# Side-chain preferences of a minibinder against an invasion associated locus B family protein

A tryptophan lying beside a phenylalanine marked one end of the binding site on the target, an invasion associated locus B family protein from Pseudomonadota. The starting design, a 74-residue minibinder of two helices, laid its second helix across the strands bearing this aromatic pair.

Target sequence: MSLRILFFSIICLLSFEQKIFAQIKLDGQFKNWTAQNTNINGQQVCYAVSSPVASDPKGLNRAESRIFVSFRPNDKIQNEISVTSGYNYKASSRVNVAIDKKEFKFETEDNFAWLTKYEEEVAMIELMRKSSQAKISATSAKGSKTIDTFSLSGFSDAYEAAKKKCNFI

Starting design: DEEMIAALEAQLKATEEAYQRAKKALGDAQNSSDATQEEIIQLQNIVQRLFNVIYVLELQLIYWRRKLRAEQAQ

Predicted starting complex, target first:
């Protein structure tokens, strides 16, 4: 009886959201990384995405922290790297991403951060394929400082799945 | 460009509404003694995927709004 009610709730959610869910497809789960694709206004977007495995400070009230590597074939964009720390960034601040002994500085707007140069994106991706973790340091508009640690386990597989799905192979 | 922004805004609104409904369904399942772990995991995955789509939509909106402002400044 109660299990049927929960199944009914899931079925109703899927029924109401069928058009949106048809636009969101899982291409694979690769340890700590997920490959997804989404149709946005007739344009395919494919991405590898991950969530932190550790955060400092713990329990800060903020939205989700994520790192994305994206492909947008209709715009002829590949290897687009973006980050959110789950809050609006301090004005004019940069986000620091450290992988091994290399650092990458991301430009910010609102709760978004990205690399602006293609050659830096390629270099960062090559390093992500060979490394175990990335640490993302940022400052919120309210002055909170955070470090989010992302595992890179599974990144290479998720990246290749997203790249293949959007036909960049 | 104004047409692309309007289409992105419409899709964002619809996706945000679906996100809020999925979050509510997840919360209801987590508070129910009858929810299975599999059902909760499925709802968690739906919520996470919708969050990712919202992020990608908003990032594209920033790009197109900047492009429109640059065109209007000329």
């Amino acid at each position: 009886m109660s299990l049927r009610i929960l199944f009914f709730s899931i079925i109703c959610l899927l029924s109401f959201e069928q058009k949106i869910f048809a636009q969101i497809k899982l291409d694979g789960q690769f340890k700590n990384w997920t490959a997804q694709n989404t149709n946005i206004n007739g344009q395919q977007v494919c991405y590898a995405v991950s969530s932190p495995v550790a955060s400092d400070p713990k329990g800060l009230n903020r939205a989700e922290s994520r790192i994305f590597v994206s492909f947008r074939p209709n715009d002829k964009i590949q290897n687009e790297i973006s980050v959110t720390s789950g809050y609006n960034y301090k004005a004019s601040s940069r986000v620091n991403v450290a992988i091994d002994k290399k650092e990458f500085k991301f430009e910010t707007e609102d709760n978004f951060a990205w690399l602006t140069k293609y050659e830096e994106e390629v270099a960062m991706i090559e390093l992500m394929r060979k490394s175990s973790q990335a640490k993302i340091s940022a400052t919120s508009a309210k002055g909170s400082k955070t470090i989010d640690t992302f595992s890179l386990s599974g990144f290479s597989d998720a990246y290749e799945a997203a790249k293949k799905k959007c036909n960049f192979i | 460009d104004e047409e692309m922004i309007a289409a992105l805004e419409a899709q964002l609104k619809a996706t945000e509404e679906a996100y809020q409904r999925a979050k509510k369904a997840l919360g209801d399942a987590q508070n129910s003694s009858d929810a299975t772990q599999e059902e909760i995991i499925q709802l968690q995955n739906i919520v996470q995927r919708l969050f990712n789509v919202i992020y990608v939509l908003e990032l594209q909106l920033i790009y197109w709004r900047r492009k429109l402002r640059a065109e209007q400044a000329q």

All structures and effects on binding were computed by a predictive model, and none was measured. Each variant was made from the running best, initially the starting design, and its substitutions were carried forward only if it ranked better.

## Polar residues along the second helix

The first variant changed binder Asn52 and Glu58 to Asp. Asn52 had hydrogen-bonded to target Gln36 and Arg66 and touched Val49 and Phe68, while Glu58 rested on target Phe112. The ranking stayed about the same. Asp52 formed a salt bridge with target Arg66 but lost Gln36 and Val49, perhaps an even trade, and Asp58 still reached Phe112.

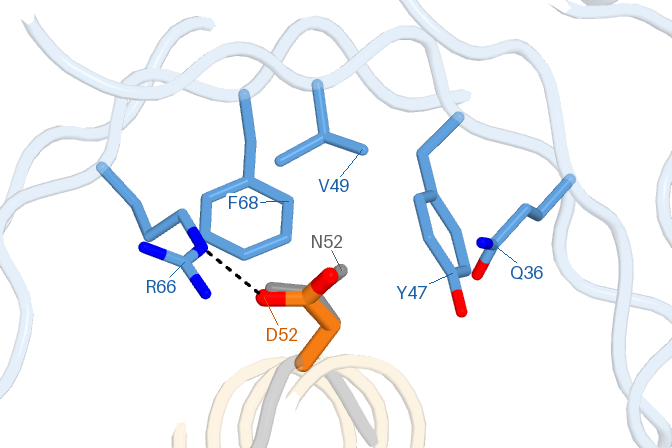
Binder Asn52 to Asp, with the old side chain in gray, the new one in orange, and target residues including Gln36, Arg66 and Phe68 in blue. Only one of the repeated predictions is pictured each time, with dashes for its possible hydrogen bonds; the discussion ignores those that don't recur across predictions.

Binder Arg49 to Tyr was then paired with Arg66 to Ala. Arg49 had lain against target Ile24, Leu26 and Gln36, and the binder's Arg66 had formed a salt bridge with target Glu109 while leaning on Trp114. The calculation strongly disfavored this variant. The binder could not be placed reliably, so its new contacts were unknown.

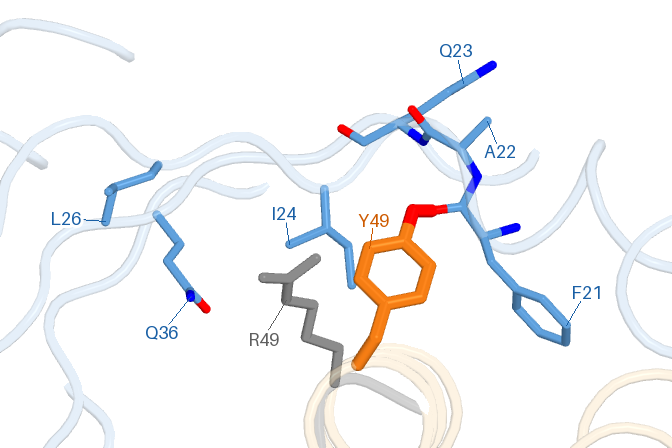
Binder Arg49 to Tyr, with target Phe21, Ile24, Leu26 and Gln36.

The same arginines were next both changed to Tyr, again removing the partner of target Glu109. This variant also ranked far worse, and its placement was uncertain. An aromatic ring at binder position 66 thus offered no rescue, although the shared Tyr49 could have contributed to both results.

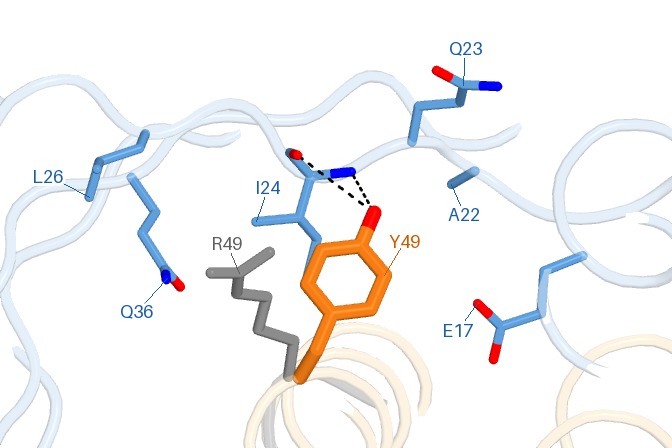
Binder Arg49 to Tyr, with target Glu17, Ile24, Leu26 and Gln36.

## The connecting loop and the edges of the interface

Around the binder's loop, Ala35 to Gly was combined with Glu39 to Lys. Ala35 had only grazed target Leu6, and Glu39, early in the second helix, had touched Ile10. Predicted binding was essentially unchanged. Neither new residue held a lasting contact, suggesting that these positions contributed little.

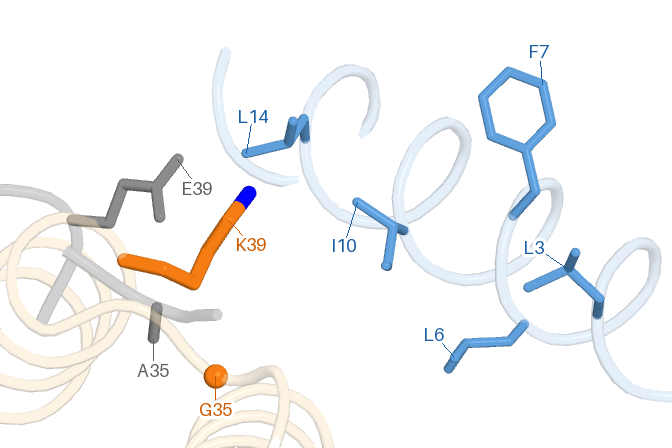
Binder Glu39 to Lys and Ala35 to Gly, near target Leu6, Phe7 and Ile10.

Another variant changed binder Ala7, which met target Asn41 from the first helix, to Ser, and binder Arg66, the partner of Glu109 and Trp114, to Gln. By the model, it was less likely to bind. Neither replacement engaged the target steadily, and binder Gln11 lost its hydrogen bonds to the target backbone. The missing salt bridge was a plausible cause, though Ser7 could not be excluded.

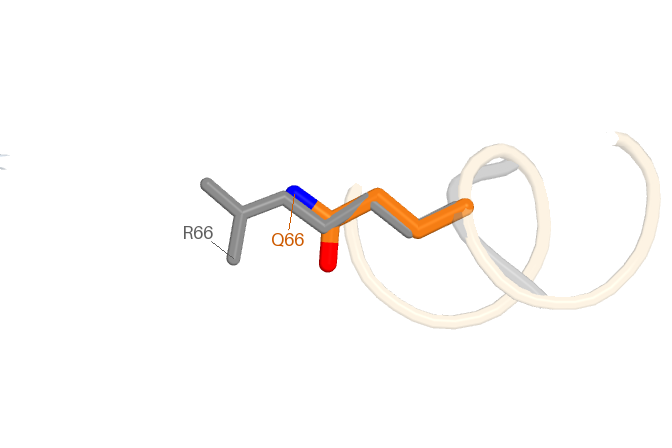
Binder Arg66 to Gln, with the old binder laid onto the new pose and no target residue close enough to be drawn.

Binder Ala14 to Tyr came with Arg49 to Val. Ala14 had scarcely reached target Ile20, whereas Arg49 had spanned Ile24, Leu26 and Gln36. The calculation showed no clear preference. Tyr14 met Ile20 and hydrogen-bonded to the backbone of target Phe16, while Val49 kept only Ile24. Either Arg49 was dispensable or the tyrosine made up for it.

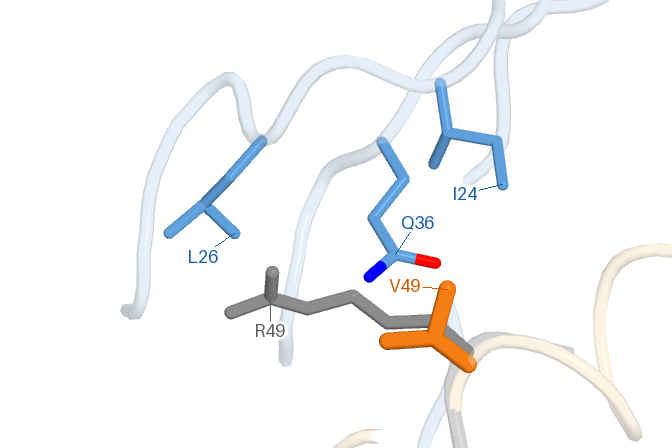
Binder Arg49 to Val, beside target Ile24, Leu26 and Gln36.

Binder Ala7 to Leu and Glu39 to Val altered the residues touching target Asn41 and Ile10, respectively. Together they were predicted to weaken binding. Both contacts survived, and although binder Gln11 lost its bonds to the target backbone, it had also lost them in the preceding, neutral variant. The contacts therefore left the decline unexplained.

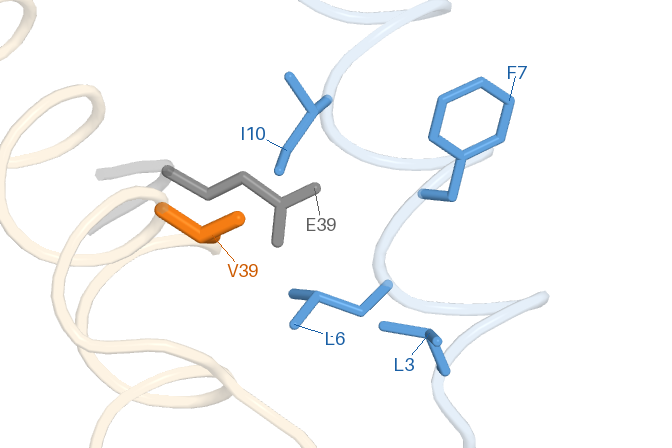
Binder Glu39 to Val, near target Leu3, Leu6, Phe7 and Ile10.

Binder Glu39 to Val, facing target Ile10, recurred with Arg49 to Leu, at the position covering target Ile24, Leu26 and Gln36. This variant ranked about level with the running best. Val39 retained Ile10, and Leu49 touched only Ile24. The tolerance of Val39 here pointed tentatively to Leu7 as the earlier liability, and position 49 appeared to accept aliphatic side chains.

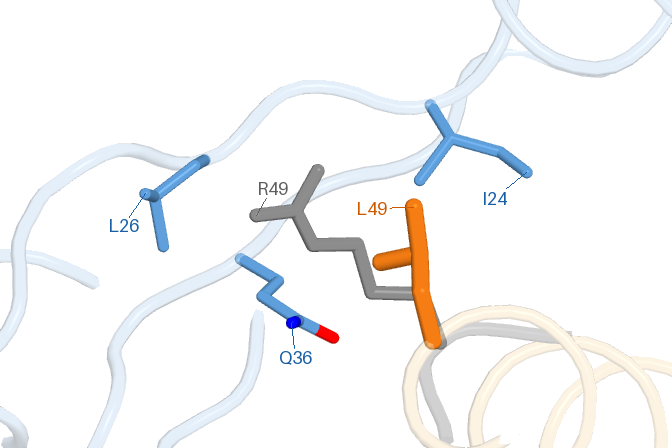
Binder Arg49 to Leu, beside target Ile24, Leu26 and Gln36.

## The middle of the interface

Binder Arg21 to Asn was tested with Phe51 to Trp. Arg21 had formed a salt bridge from the first helix to target Glu17, and Phe51 had rested against target Glu64 and Arg66. The model judged this variant far less likely to bind. Trp51 kept those neighbors and added Thr84, but Asn21 merely brushed target Leu13, and binder Gln11 lost its hold on target Asn39 through Asn41. The lost charge pair, the bulkier ring or both may have been responsible.

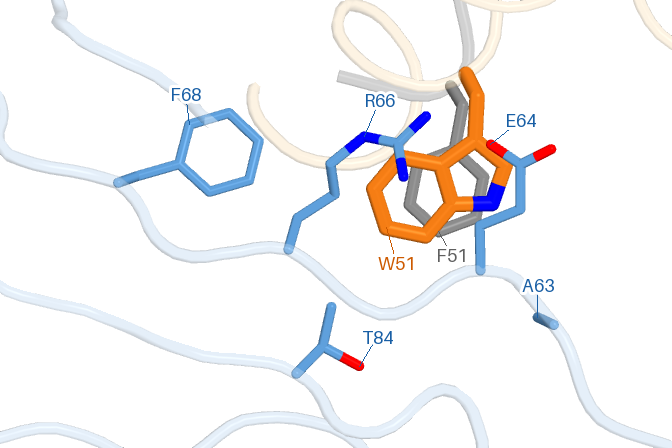
Binder Phe51 to Trp, with target Glu64, Arg66 and Thr84.

Binder Asn52 and Val53 were then both changed to Glu. Asn52 had bonded to target Gln36 and Arg66, and Val53 had sat against Ile24 and Thr38. A large weakening of binding was predicted, and no dependable arrangement of the complex emerged. Adjacent carboxylates were probably costly to bury against this partly hydrophobic surface.

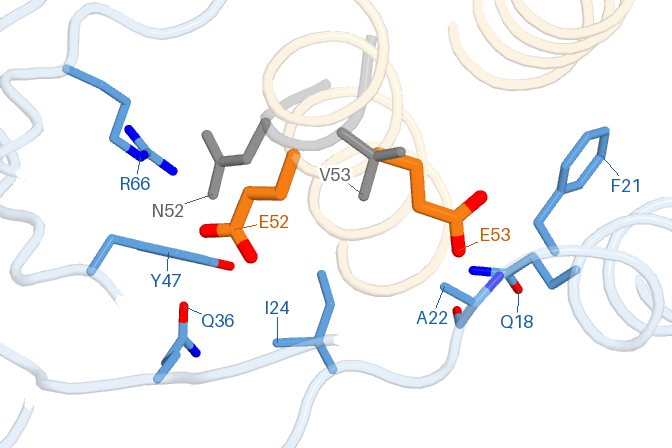
Binder Asn52 to Glu and Val53 to Glu, with target Ile24, Gln36, Tyr47 and Arg66.

Binder Ala18, which touched target Glu17, was changed to Lys, and Asn52, the link between target Gln36 and Arg66, to Ser. The ranking hardly moved. The binder shifted, with Ser52 bonding to Gln36 and touching Ile24, while Lys18 found no stable partner. New hydrogen bonds, including one from binder Tyr19 to target Glu64, may have offset the losses.

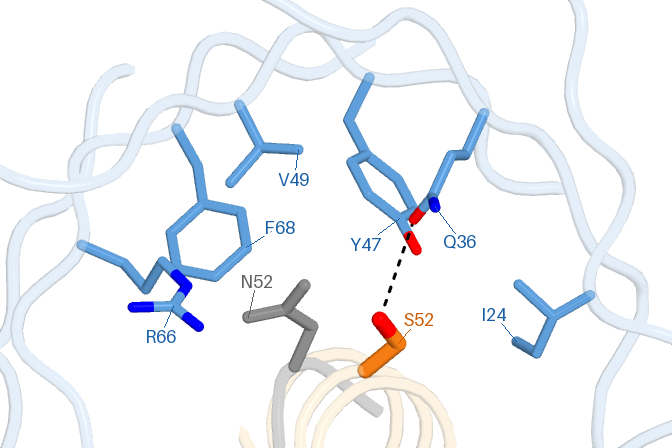
Binder Asn52 to Ser, with target Ile24, Gln36, Arg66 and Phe68.

## The aromatic patch

Binder Val53 to Ala was combined with Leu59 to Tyr. Val53 had contacted target Ile24 and Thr38, and Leu59 had lain on the aromatic pair, Phe112 and Trp114. The calculation strongly favored this variant, which became the running best. Tyr59 kept both aromatic contacts, reached target Ser82 and hydrogen-bonded to Glu80. Ala53 retained Ile24, and binder Gln48 gained a hydrogen bond to target Arg66. Tyrosine plausibly suited an aromatic patch with an acidic rim, and alanine may have let the helix settle, but neither substitution was tested alone.

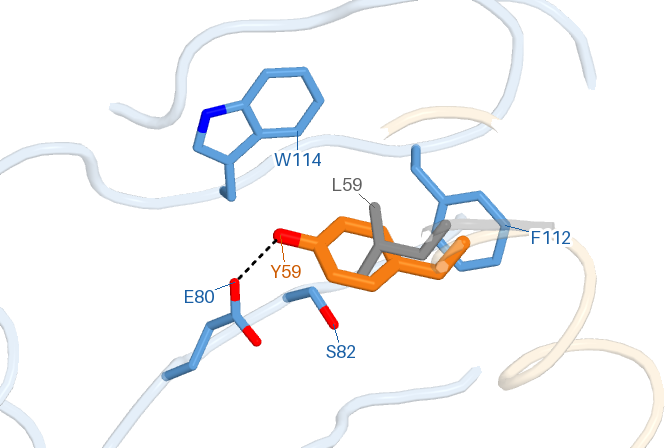
Binder Leu59 to Tyr, among target Glu80, Ser82, Phe112 and Trp114.

On this background, binder Glu58 to Asp was paired with Arg66 to Gln. Glu58 now hydrogen-bonded to target Asn111 besides touching Phe112, and binder Arg66 still engaged Glu109 and Trp114. The variant ranked far worse. The binder moved, Asp58 lost the bond to Asn111, and Gln66 made only glancing contact with Glu109. Every variant lacking this arginine had been disfavored, suggesting that its salt bridge mattered, although a second substitution was always present.

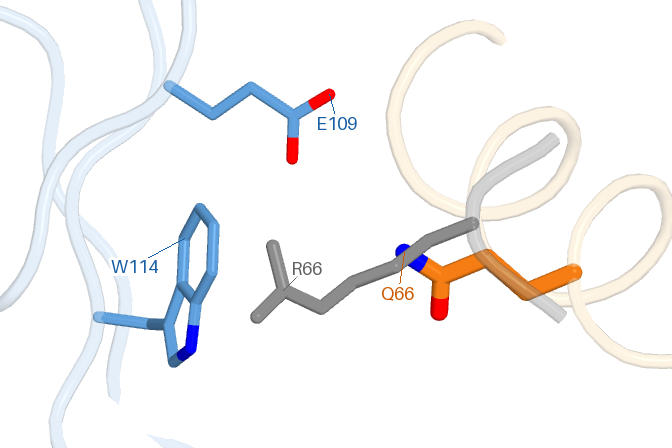
Binder Arg66 to Gln, beside target Glu109 and Trp114.

## The flanking strands and loops

Binder Arg49 to Ile came with Phe51 to Leu. In the running best, Arg49 touched target Phe21, Ile24 and Gln36, and Phe51 touched target Glu64 and Arg66. The pair was predicted to strengthen binding and was carried forward. Ile49 lay against Leu26 and Gln36, preserving a hydrogen bond from its own backbone to Gln36, while Leu51 kept only Glu64. Binder Gln60 also gained a hydrogen bond to target Arg72. The more compact side chains may have seated the helix better, though their contributions could not be separated.

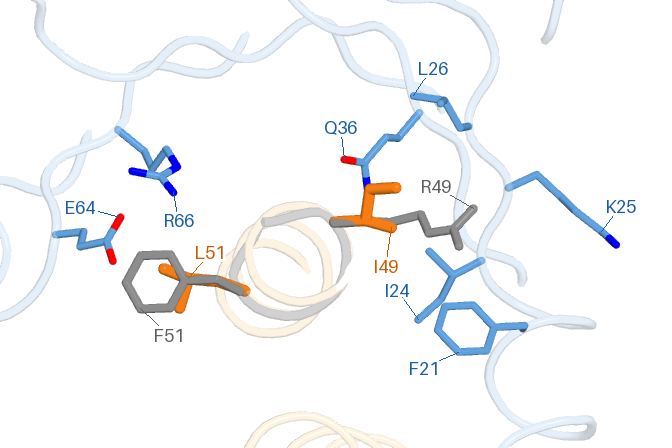
Binder Arg49 to Ile and Phe51 to Leu, with target Ile24, Leu26, Gln36, Glu64 and Arg66.

Binder Gln11 to Tyr was combined with Tyr63 to Trp. Gln11 had touched target Ile40 and bonded to Gln23 and the Asn39 backbone, while Tyr63 had rested on target Arg72. By the model, the variant was about as likely to bind as the running best, and it was not kept. Tyr11 retained Ile40 and bonded to the target's Asn41 backbone instead, and Trp63 added target Ile77. Contacts lost by binder Ala18 and Glu39 may have cancelled any gain.

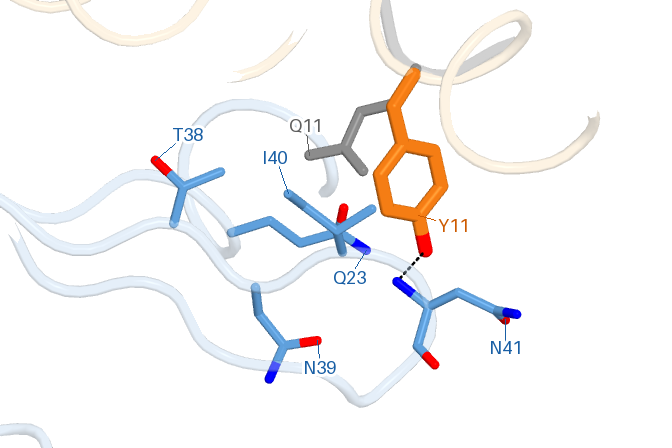
Binder Gln11 to Tyr, near target Gln23, Asn39, Ile40 and Asn41.

## The interface as a whole

The best design carried Arg49 to Ile, Phe51 to Leu, Val53 to Ala and Leu59 to Tyr. It ranked far better than the starting design, and its interface was predicted with confidence.

Final design: DEEMIAALEAQLKATEEAYQRAKKALGDAQNSSDATQEEIIQLQNIVQILLNAIYVLEYQLIYWRRKLRAEQAQ

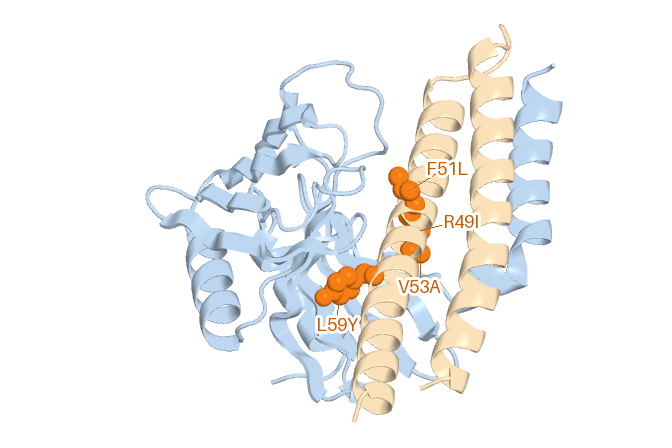
The final complex, with the target in pale blue, the binder in pale orange, and side chains that differ from the start as orange spheres.

The predictions favored an interface carried mainly by the binder's second helix. At one end, they favored tyrosine at position 59, covering target Phe112 and Trp114 while bonding to Glu80, and arginine at 66, paired with target Glu109. Toward the middle, they favored alanine at 53 and aliphatic residues at 49 and 51, each preference inferred from paired substitutions. Binder position 52 accepted short polar side chains (Asn, Asp or Ser) facing target Gln36 or Arg66. Binder Tyr55 and Val56 covered the strands around target Phe68 but were never varied, while positions 35 and 39 tolerated change.

The calculation disfavored variants that removed binder Arg66, replaced Ala7, placed tyrosine at 49, put glutamates at both 52 and 53, or combined the loss of Arg21 with tryptophan at 51. Overall, it favored compact, uncharged side chains in the middle of the helix, an aromatic residue able to hydrogen-bond at the aromatic patch, and intact salt bridges to target Glu17 and Glu109.